The nanobody covers a mixed surface on its target, a RelE family toxin of a type II toxin-antitoxin system from Mycobacteriales. A helix rich in charged side chains ends in a phenylalanine, and nearby lie a proline-rich N-terminal loop, a short strand and the leucines of another helix.

Target sequence: MGLAPDDPRYKIEYERSALAELKRVEPVSQRKAIADAIRDLRFEPRPDGCTKLSGRSGYRIRIGGYRVIYLIDDQADVVTVTMVGNRGAIYKRRN

Starting nanobody: QVQLVESGGGSVQAGGSLRLSCAASGSIFSILTMGWYRQAPGKQRELVAAILASGGKIYADFVKGRFTISRDNAKNTVYLQMNSLKPEDTAVYYCKAIEDIGEFSNEYYVYWGQGTQVTVSS

All structures and effects described here are computed, from predicted complexes assessed at their interface, and none is measured. Numbering runs sequentially along each chain and follows no antibody scheme. Mutations are always in the binder, and each step is compared with the running best.

At the start, binder T33, L52 and I98 gather around target F43, while CDR2 lies against target D36 and D40. CDR3 reaches from target R39 and R42 to the strand and the leucines, and the framework meets target A4.

## Step 1

G56S in CDR2, with D100L and S105G in CDR3, is expected to reduce affinity sharply. Binder D100 forms salt bridges with target R39 and R42, which leucine cannot make. S105 only grazes target R39, and G56 has no stable partner. The mutant has no reliable predicted placement, so the loss cannot be traced to one mutation, and the starting design stays the running best.

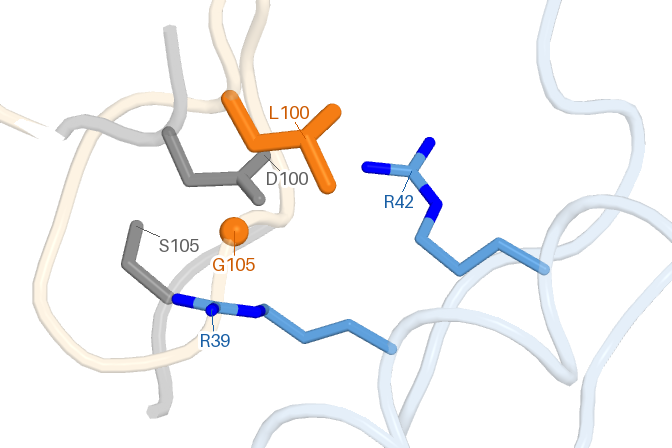
D100L and S105G near target R39 and R42, with old side chains in gray, new ones in orange and target residues in blue. Here and below, any dashes link polar atoms that lie close in one sampled model; only those that persist from model to model count as bonds in the text.

## Step 2

The CDR3 mutations G102L and F104I bring a large expected drop in affinity. Binder F104 rests against target L19, L22 and K23, while G102 brushes target R39. Isoleucine may cover the leucines less well than a ring, or a side chain at 102 may restrict the loop. Without a dependable model of the complex, either remains possible.

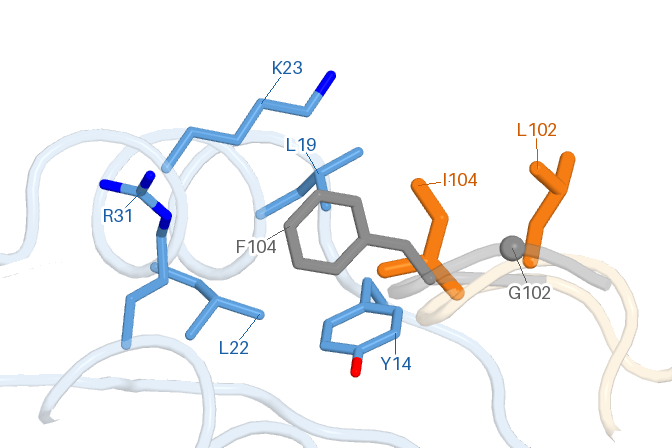
F104I and G102L with target Y14, L19, L22, K23 and R31.

## Step 3

Combining S54N in CDR2 with K96N and F104W in CDR3 is expected to reduce affinity. Binder S54 hydrogen-bonds to target D40 through both backbone and side chain, and K96 lies at the edge of target D7. Asparagine may be too long at 54, and tryptophan too bulky for the leucine patch, but the mutant's placement is too uncertain to tell.

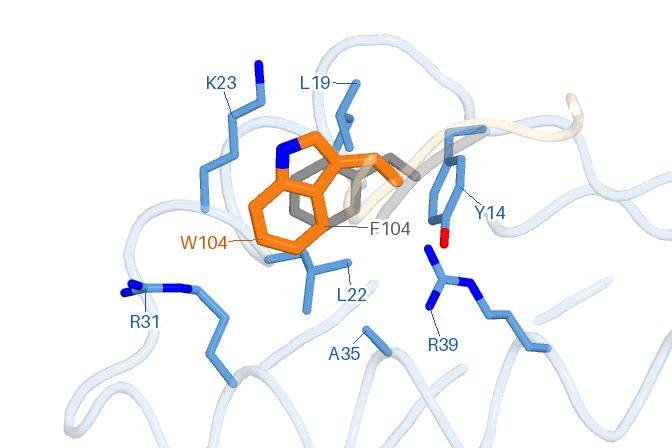
F104W with target Y14, L19, L22, K23 and R39.

## Step 4

With Y108V and V110S in CDR3, expected affinity falls steeply. The ring of binder Y108 lies on target P8, a common favorable pairing that a short valine would struggle to reproduce. V110 has no lasting target contact, though it could support the loop. No convincing complex emerges to separate the effects.

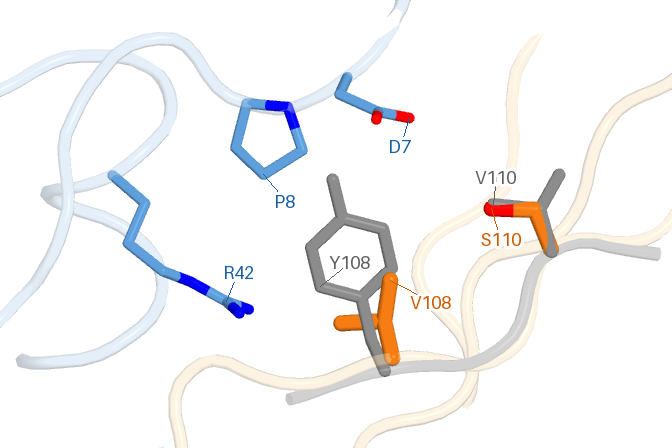
Y108V and V110S near target D7, P8 and R42.

## Step 5

E103D, Y108H and V110I, all in CDR3, are expected to lower affinity. The shorter D103 keeps a backbone hydrogen bond to target R39, but loses the salt bridge to target R31 and the contact with A35. H108 and I110 only skim the target's N-terminal loop. Binder Y37 and K96 gain contacts with target P5, which apparently do not offset the combined losses.

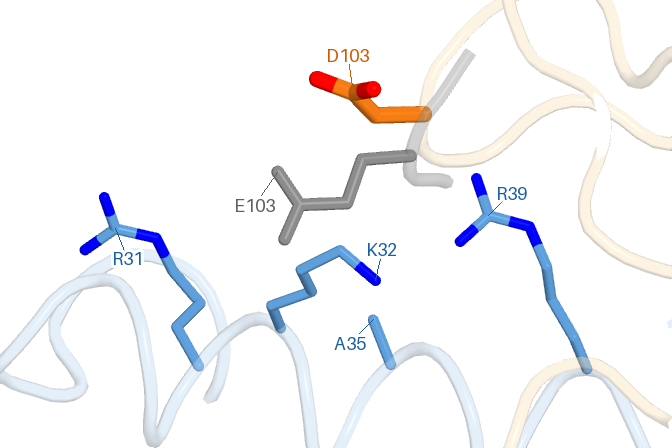
E103D with target R31, K32, A35 and R39.

## Step 6

Together, the CDR3 mutations G102T, F104L and N106K are expected to reduce affinity greatly. Binder N106 sits against target K11 and I12 and hydrogen-bonds to the I12 backbone. Lysine would replace that compact amide with a positive charge beside target K11, while position 104 again loses its ring. These are plausible causes only, since the mutant cannot be placed with confidence.

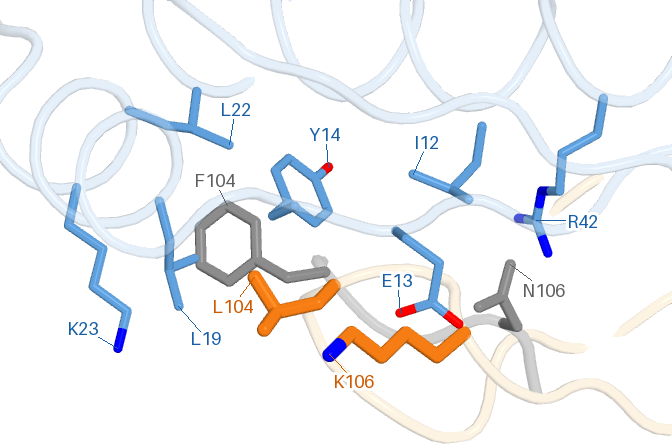
F104L and N106K with target I12, Y14, L19, L22 and R42.

## Step 7

Pairing L52M in CDR2 with N106D in CDR3 lowers expected affinity. Binder L52 nestles against target D40 and F43, where a more flexible methionine may fit less snugly. Aspartate resembles asparagine in shape but cannot donate a side-chain hydrogen bond, which may matter at the backbone of target I12. The binding mode is again unresolved, and the starting design remains the running best.

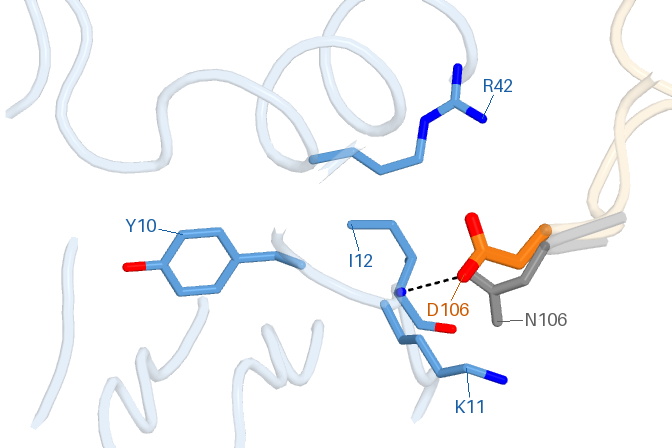
N106D with target Y10, K11, I12 and R42.

## Step 8

T33L in CDR1, with I98V and E103F in CDR3, is expected to enhance affinity. Binder L33 keeps the contact with target F43 and also reaches P5, while V98 meets target P8. F103 gives up the glutamate's contacts, including the salt bridge to target R31, and finds no steady replacement.

The nanobody also shifts on the target. Binder L32 joins the group around target F43, S30 hydrogen-bonds to target R39, and the N106 backbone bonds to target R42. Binder F104 leaves target L22, and D100 lies less closely against target R39. Fuller nonpolar cover of F43 and P5 may explain the gain, though no mutation is isolated. All three are carried forward in the new running best.

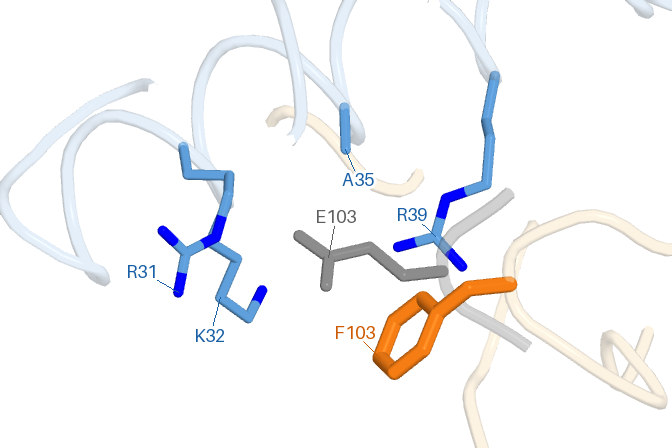
E103F with target R31, K32, A35 and R39.

## Step 9

The CDR2 pair L52P and S54H is expected to weaken affinity severely. Binder L52 covers target D40 and F43, and S54 tucks against target D36 while hydrogen-bonding to D40. Proline could distort the backbone here, and histidine is large for the serine's space. No trustworthy complex is predicted, consistent with a closely fitted CDR2.

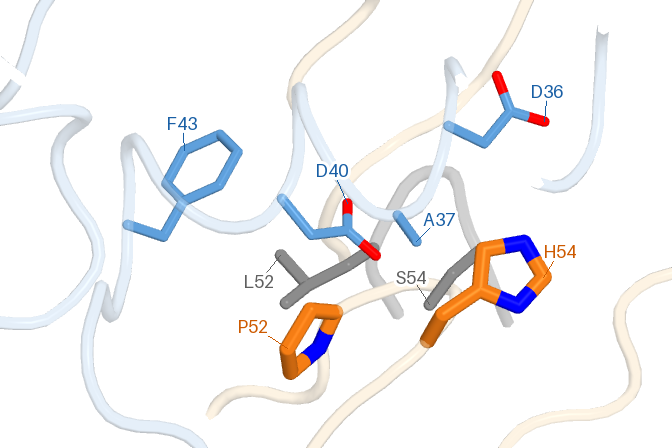
S54H and L52P with target D36, A37, D40 and F43.

## Step 10

D100L and V110T in CDR3 leave expected affinity about the same. Binder L100 trades the salt bridge to target R39 for contact with R42, and the hydroxyl of T110 hydrogen-bonds to target D7. Binder L32 also reaches target R42, while N106 now bonds to it by side chain instead of backbone. Gains and losses seem to balance, so the salt bridge is replaceable in this setting. Neither mutation is kept.

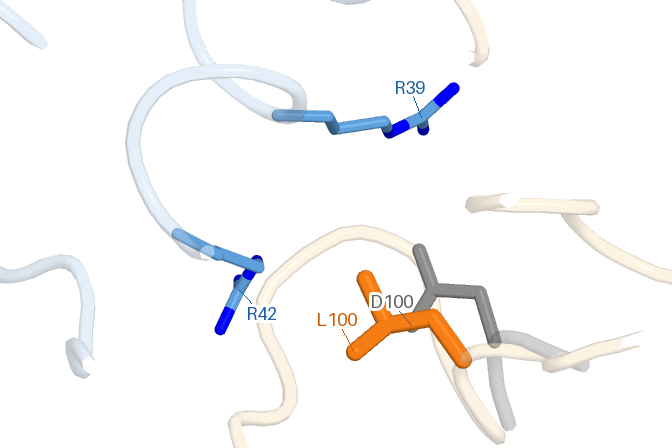
D100L beside target R39 and R42.

## Step 11

On its own, S30N in CDR1 makes little difference to expected affinity. The serine's hydrogen bond to target R39 gives way to simple contact from the asparagine. That bond therefore seems to add little over the contact replacing it, and the running best keeps S30.

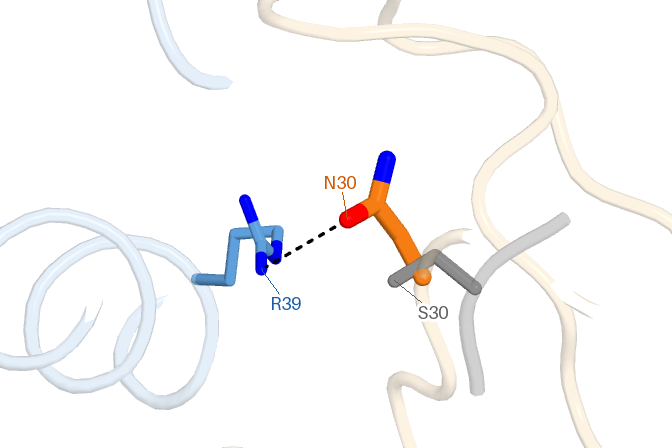
S30N beside target R39.

## Step 12

The single CDR2 mutation G56S is expected to improve affinity. Glycine has no stable target contact, and serine only just reaches target D40, so the contacts explain little. Serine may steady the turn that presents binder A53 and S54 to D40. G56S joins the running best, a reminder that a mutation from an unfavorable combination, as in step 1, can help alone on another background.

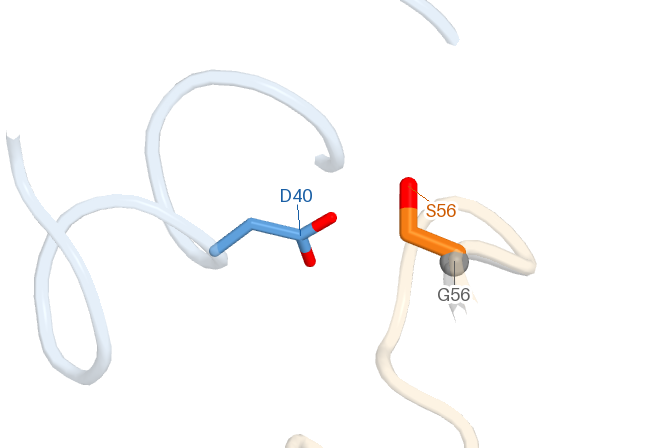
G56S near target D40.

## Step 13

Making D100K, N106S and V110A in CDR3 cuts expected affinity heavily. Lysine puts a positive charge where binder D100 pairs with target R39. Serine may be too short to reproduce the way N106 spans target K11, I12 and R42, and V110 has only a marginal contact with target D7 to lose. The model offers no reliable arrangement in which to check these ideas.

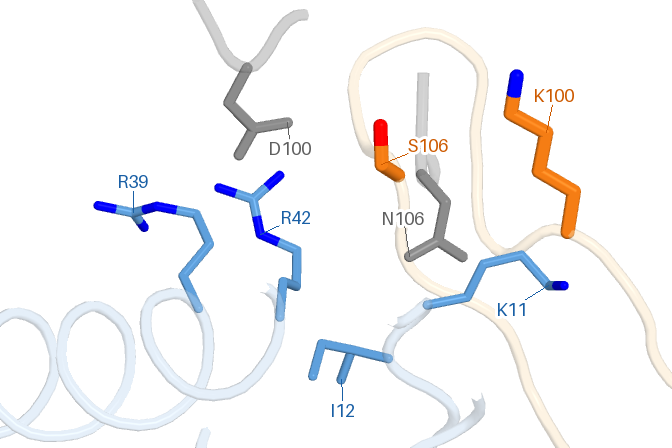
N106S and D100K with target K11, I12, R39 and R42.

## Step 14

For A53N in CDR2 with V110A in CDR3, the expected reduction in affinity is large. Binder A53 sits against target D36 and hydrogen-bonds to D40 through its backbone, so a larger side chain may push CDR2 off the helix. However, this step and the previous one both include V110A and both lack a credible complex, so alanine at 110 could also contribute.

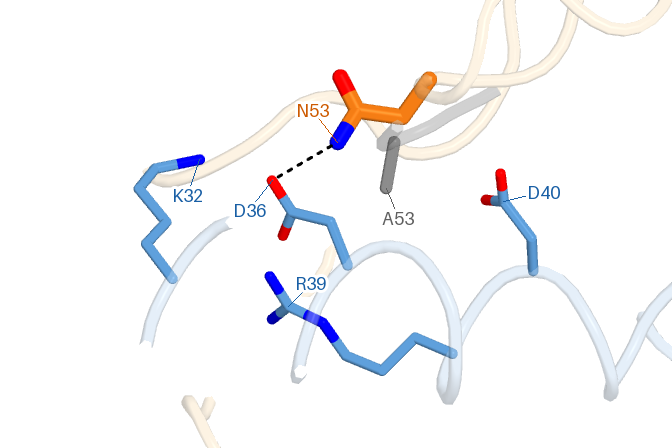
A53N with target K32, D36, R39 and D40.

## Step 15

F29D in CDR1 and V98I in CDR3 are together expected to enhance affinity. Position 29 has no steady target contact before or after. Position 98 regains its original isoleucine, staying on target F43 but leaving P8, and binder F103 gains contact with target Y14. The improvement may come from that aromatic pairing, a better fit at F43 or an indirect effect on CDR1. Both mutations enter the running best.

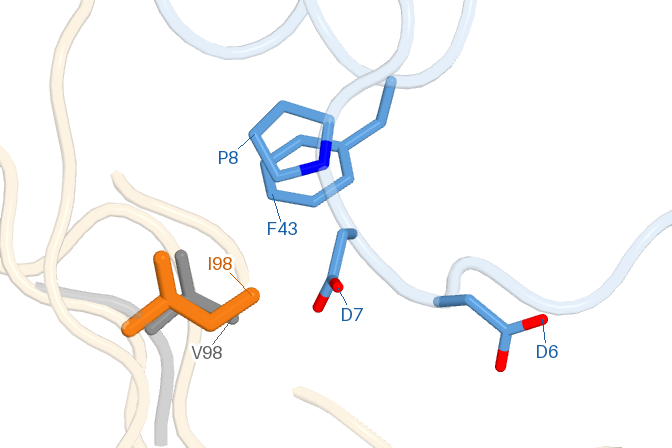
V98I with target D6, D7, P8 and F43.

## Step 16

L33A in CDR1 plus D100L in CDR3 is expected to reduce affinity substantially. Binder A33 still touches target F43 but no longer P5. L100 loses the salt bridge and only grazes target R39 and R42, and binder N106 lets go of R42. New contacts from binder L32, Y37 and F103 apparently fail to compensate. Since D100L is tolerated in step 10, the cost probably depends on the combination and background.

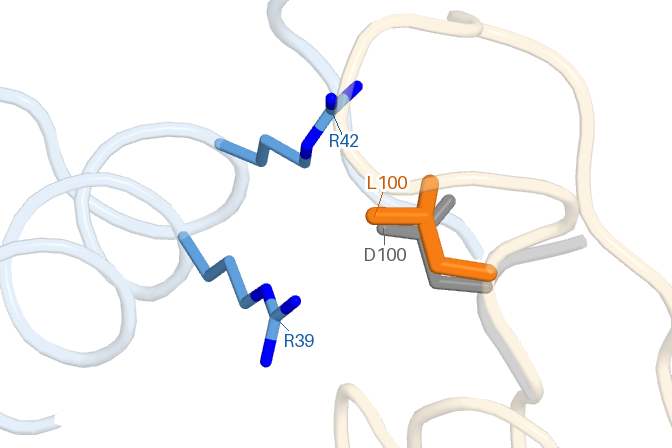
D100L with target R39 and R42.

## Step 17

With L33A in CDR1, K57T in CDR2 and F103P in CDR3, expected affinity is essentially unchanged. Binder A33 again loses target P5, and position 57 stays clear of the target. P103 gives up the ring's contacts with target Y14, L19 and L22, and binder K96 loses its hydrogen bond to the target D6 backbone. Binder L32 gains target P8 and R42, which may compensate, but the contacts do not fully explain the tolerance. The running best stands.

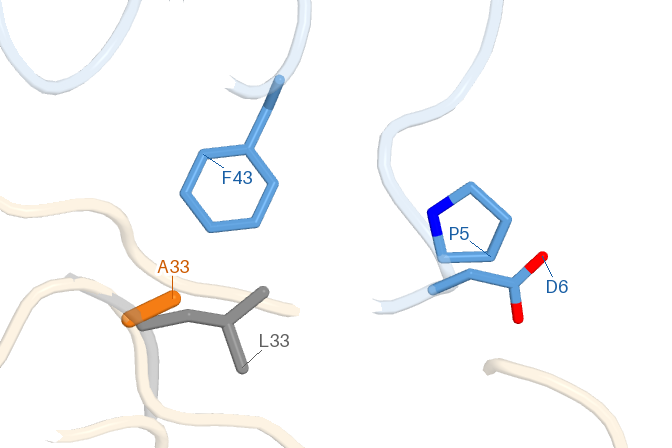
L33A with target P5, D6 and F43.

## Step 18

E107D alone has no appreciable effect on expected affinity. Neither acid makes a lasting target contact from this CDR3 position, so shortening the side chain while keeping its charge plausibly leaves the interface undisturbed. E107 is retained.

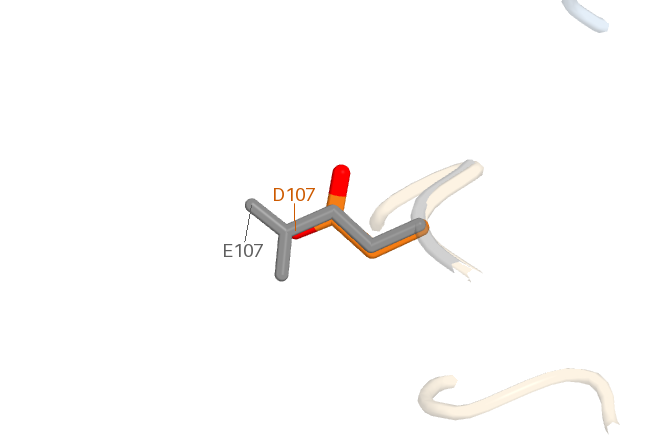
E107D, with no target residue close enough to be drawn.

## Step 19

The CDR3 mutations D100L, F103P and Y109E hold expected affinity roughly level. Binder L100 loses the salt bridge but lies along target R39 and R42, whose long side chains offer some nonpolar surface. P103 leaves target Y14, L19 and L22, and position 109 has no steady partner either way. Binder L32 and the S105 backbone pick up target R42, while N106 releases it and hydrogen-bonds to target E13. The rearrangement seems an even exchange and is not carried forward.

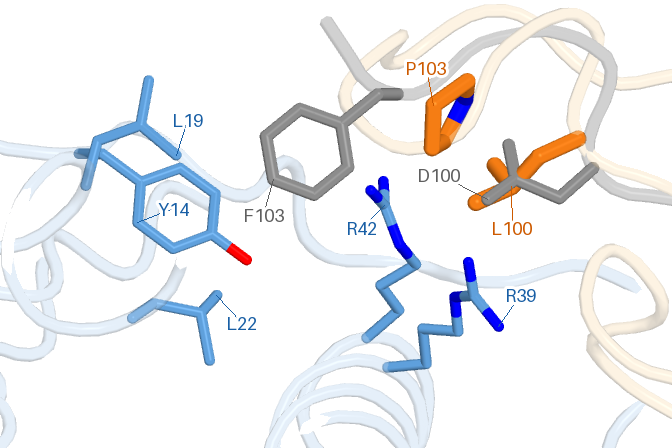
D100L and F103P with target Y14, L19, L22, R39 and R42.

## The final design

The overall best is the design from step 15, which differs from the start by F29D, T33L, G56S and E103F. Its expected affinity is far higher than the starting nanobody's, and its interface is predicted with confidence.

Final nanobody: QVQLVESGGGSVQAGGSLRLSCAASGSIDSILLMGWYRQAPGKQRELVAAILASGSKIYADFVKGRFTISRDNAKNTVYLQMNSLKPEDTAVYYCKAIEDIGFFSNEYYVYWGQGTQVTVSS

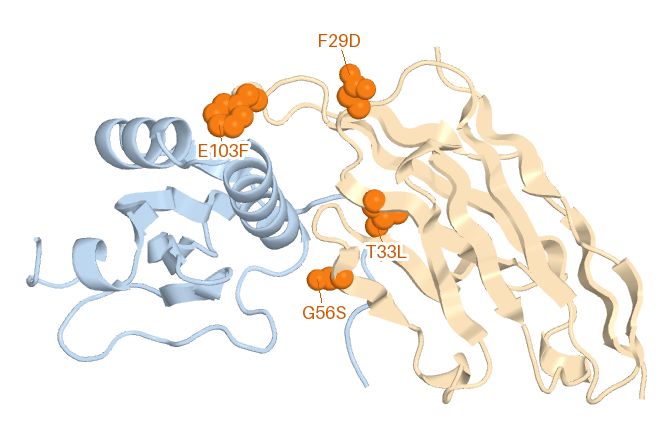
The final complex, with the target in pale blue, the binder in pale orange and side chains that differ from the start as orange spheres.

## What the target wants

The predictions favor aliphatic side chains around target F43, supplied by binder L32, L33, L52 and I98. L33 also reaches target P5, and binder L47, I58 and Y108 extend the cover over target A4, P5 and P8. Binder K96 complements that acidic loop, bonding to the backbone of target D6 and pairing with D7.

Against target D36 and D40, they favor small CDR2 residues: alanine at 53 and serine at 54, which hydrogen-bond to D40, and serine at 56, the only gain isolated to one mutation. In CDR3, they favor phenylalanine at 104 on target L19 and asparagine at 106 against the backbone of target I12.

Other positions allow more freedom. Binder F103 covers target Y14, L19 and L22, yet proline is tolerated there in combination. D100 pairs with target R39, but leucine can stand in when it and neighboring residues make new contacts with the arginines. Conservative changes at 30 and 107 matter little.

The predictions argue against enlarging 53 or 54, replacing L52, F104, N106 or Y108, and placing a positive charge at 100 beside the target's arginines. Each of these warnings rests on mutations made in groups, so the individual costs remain uncertain.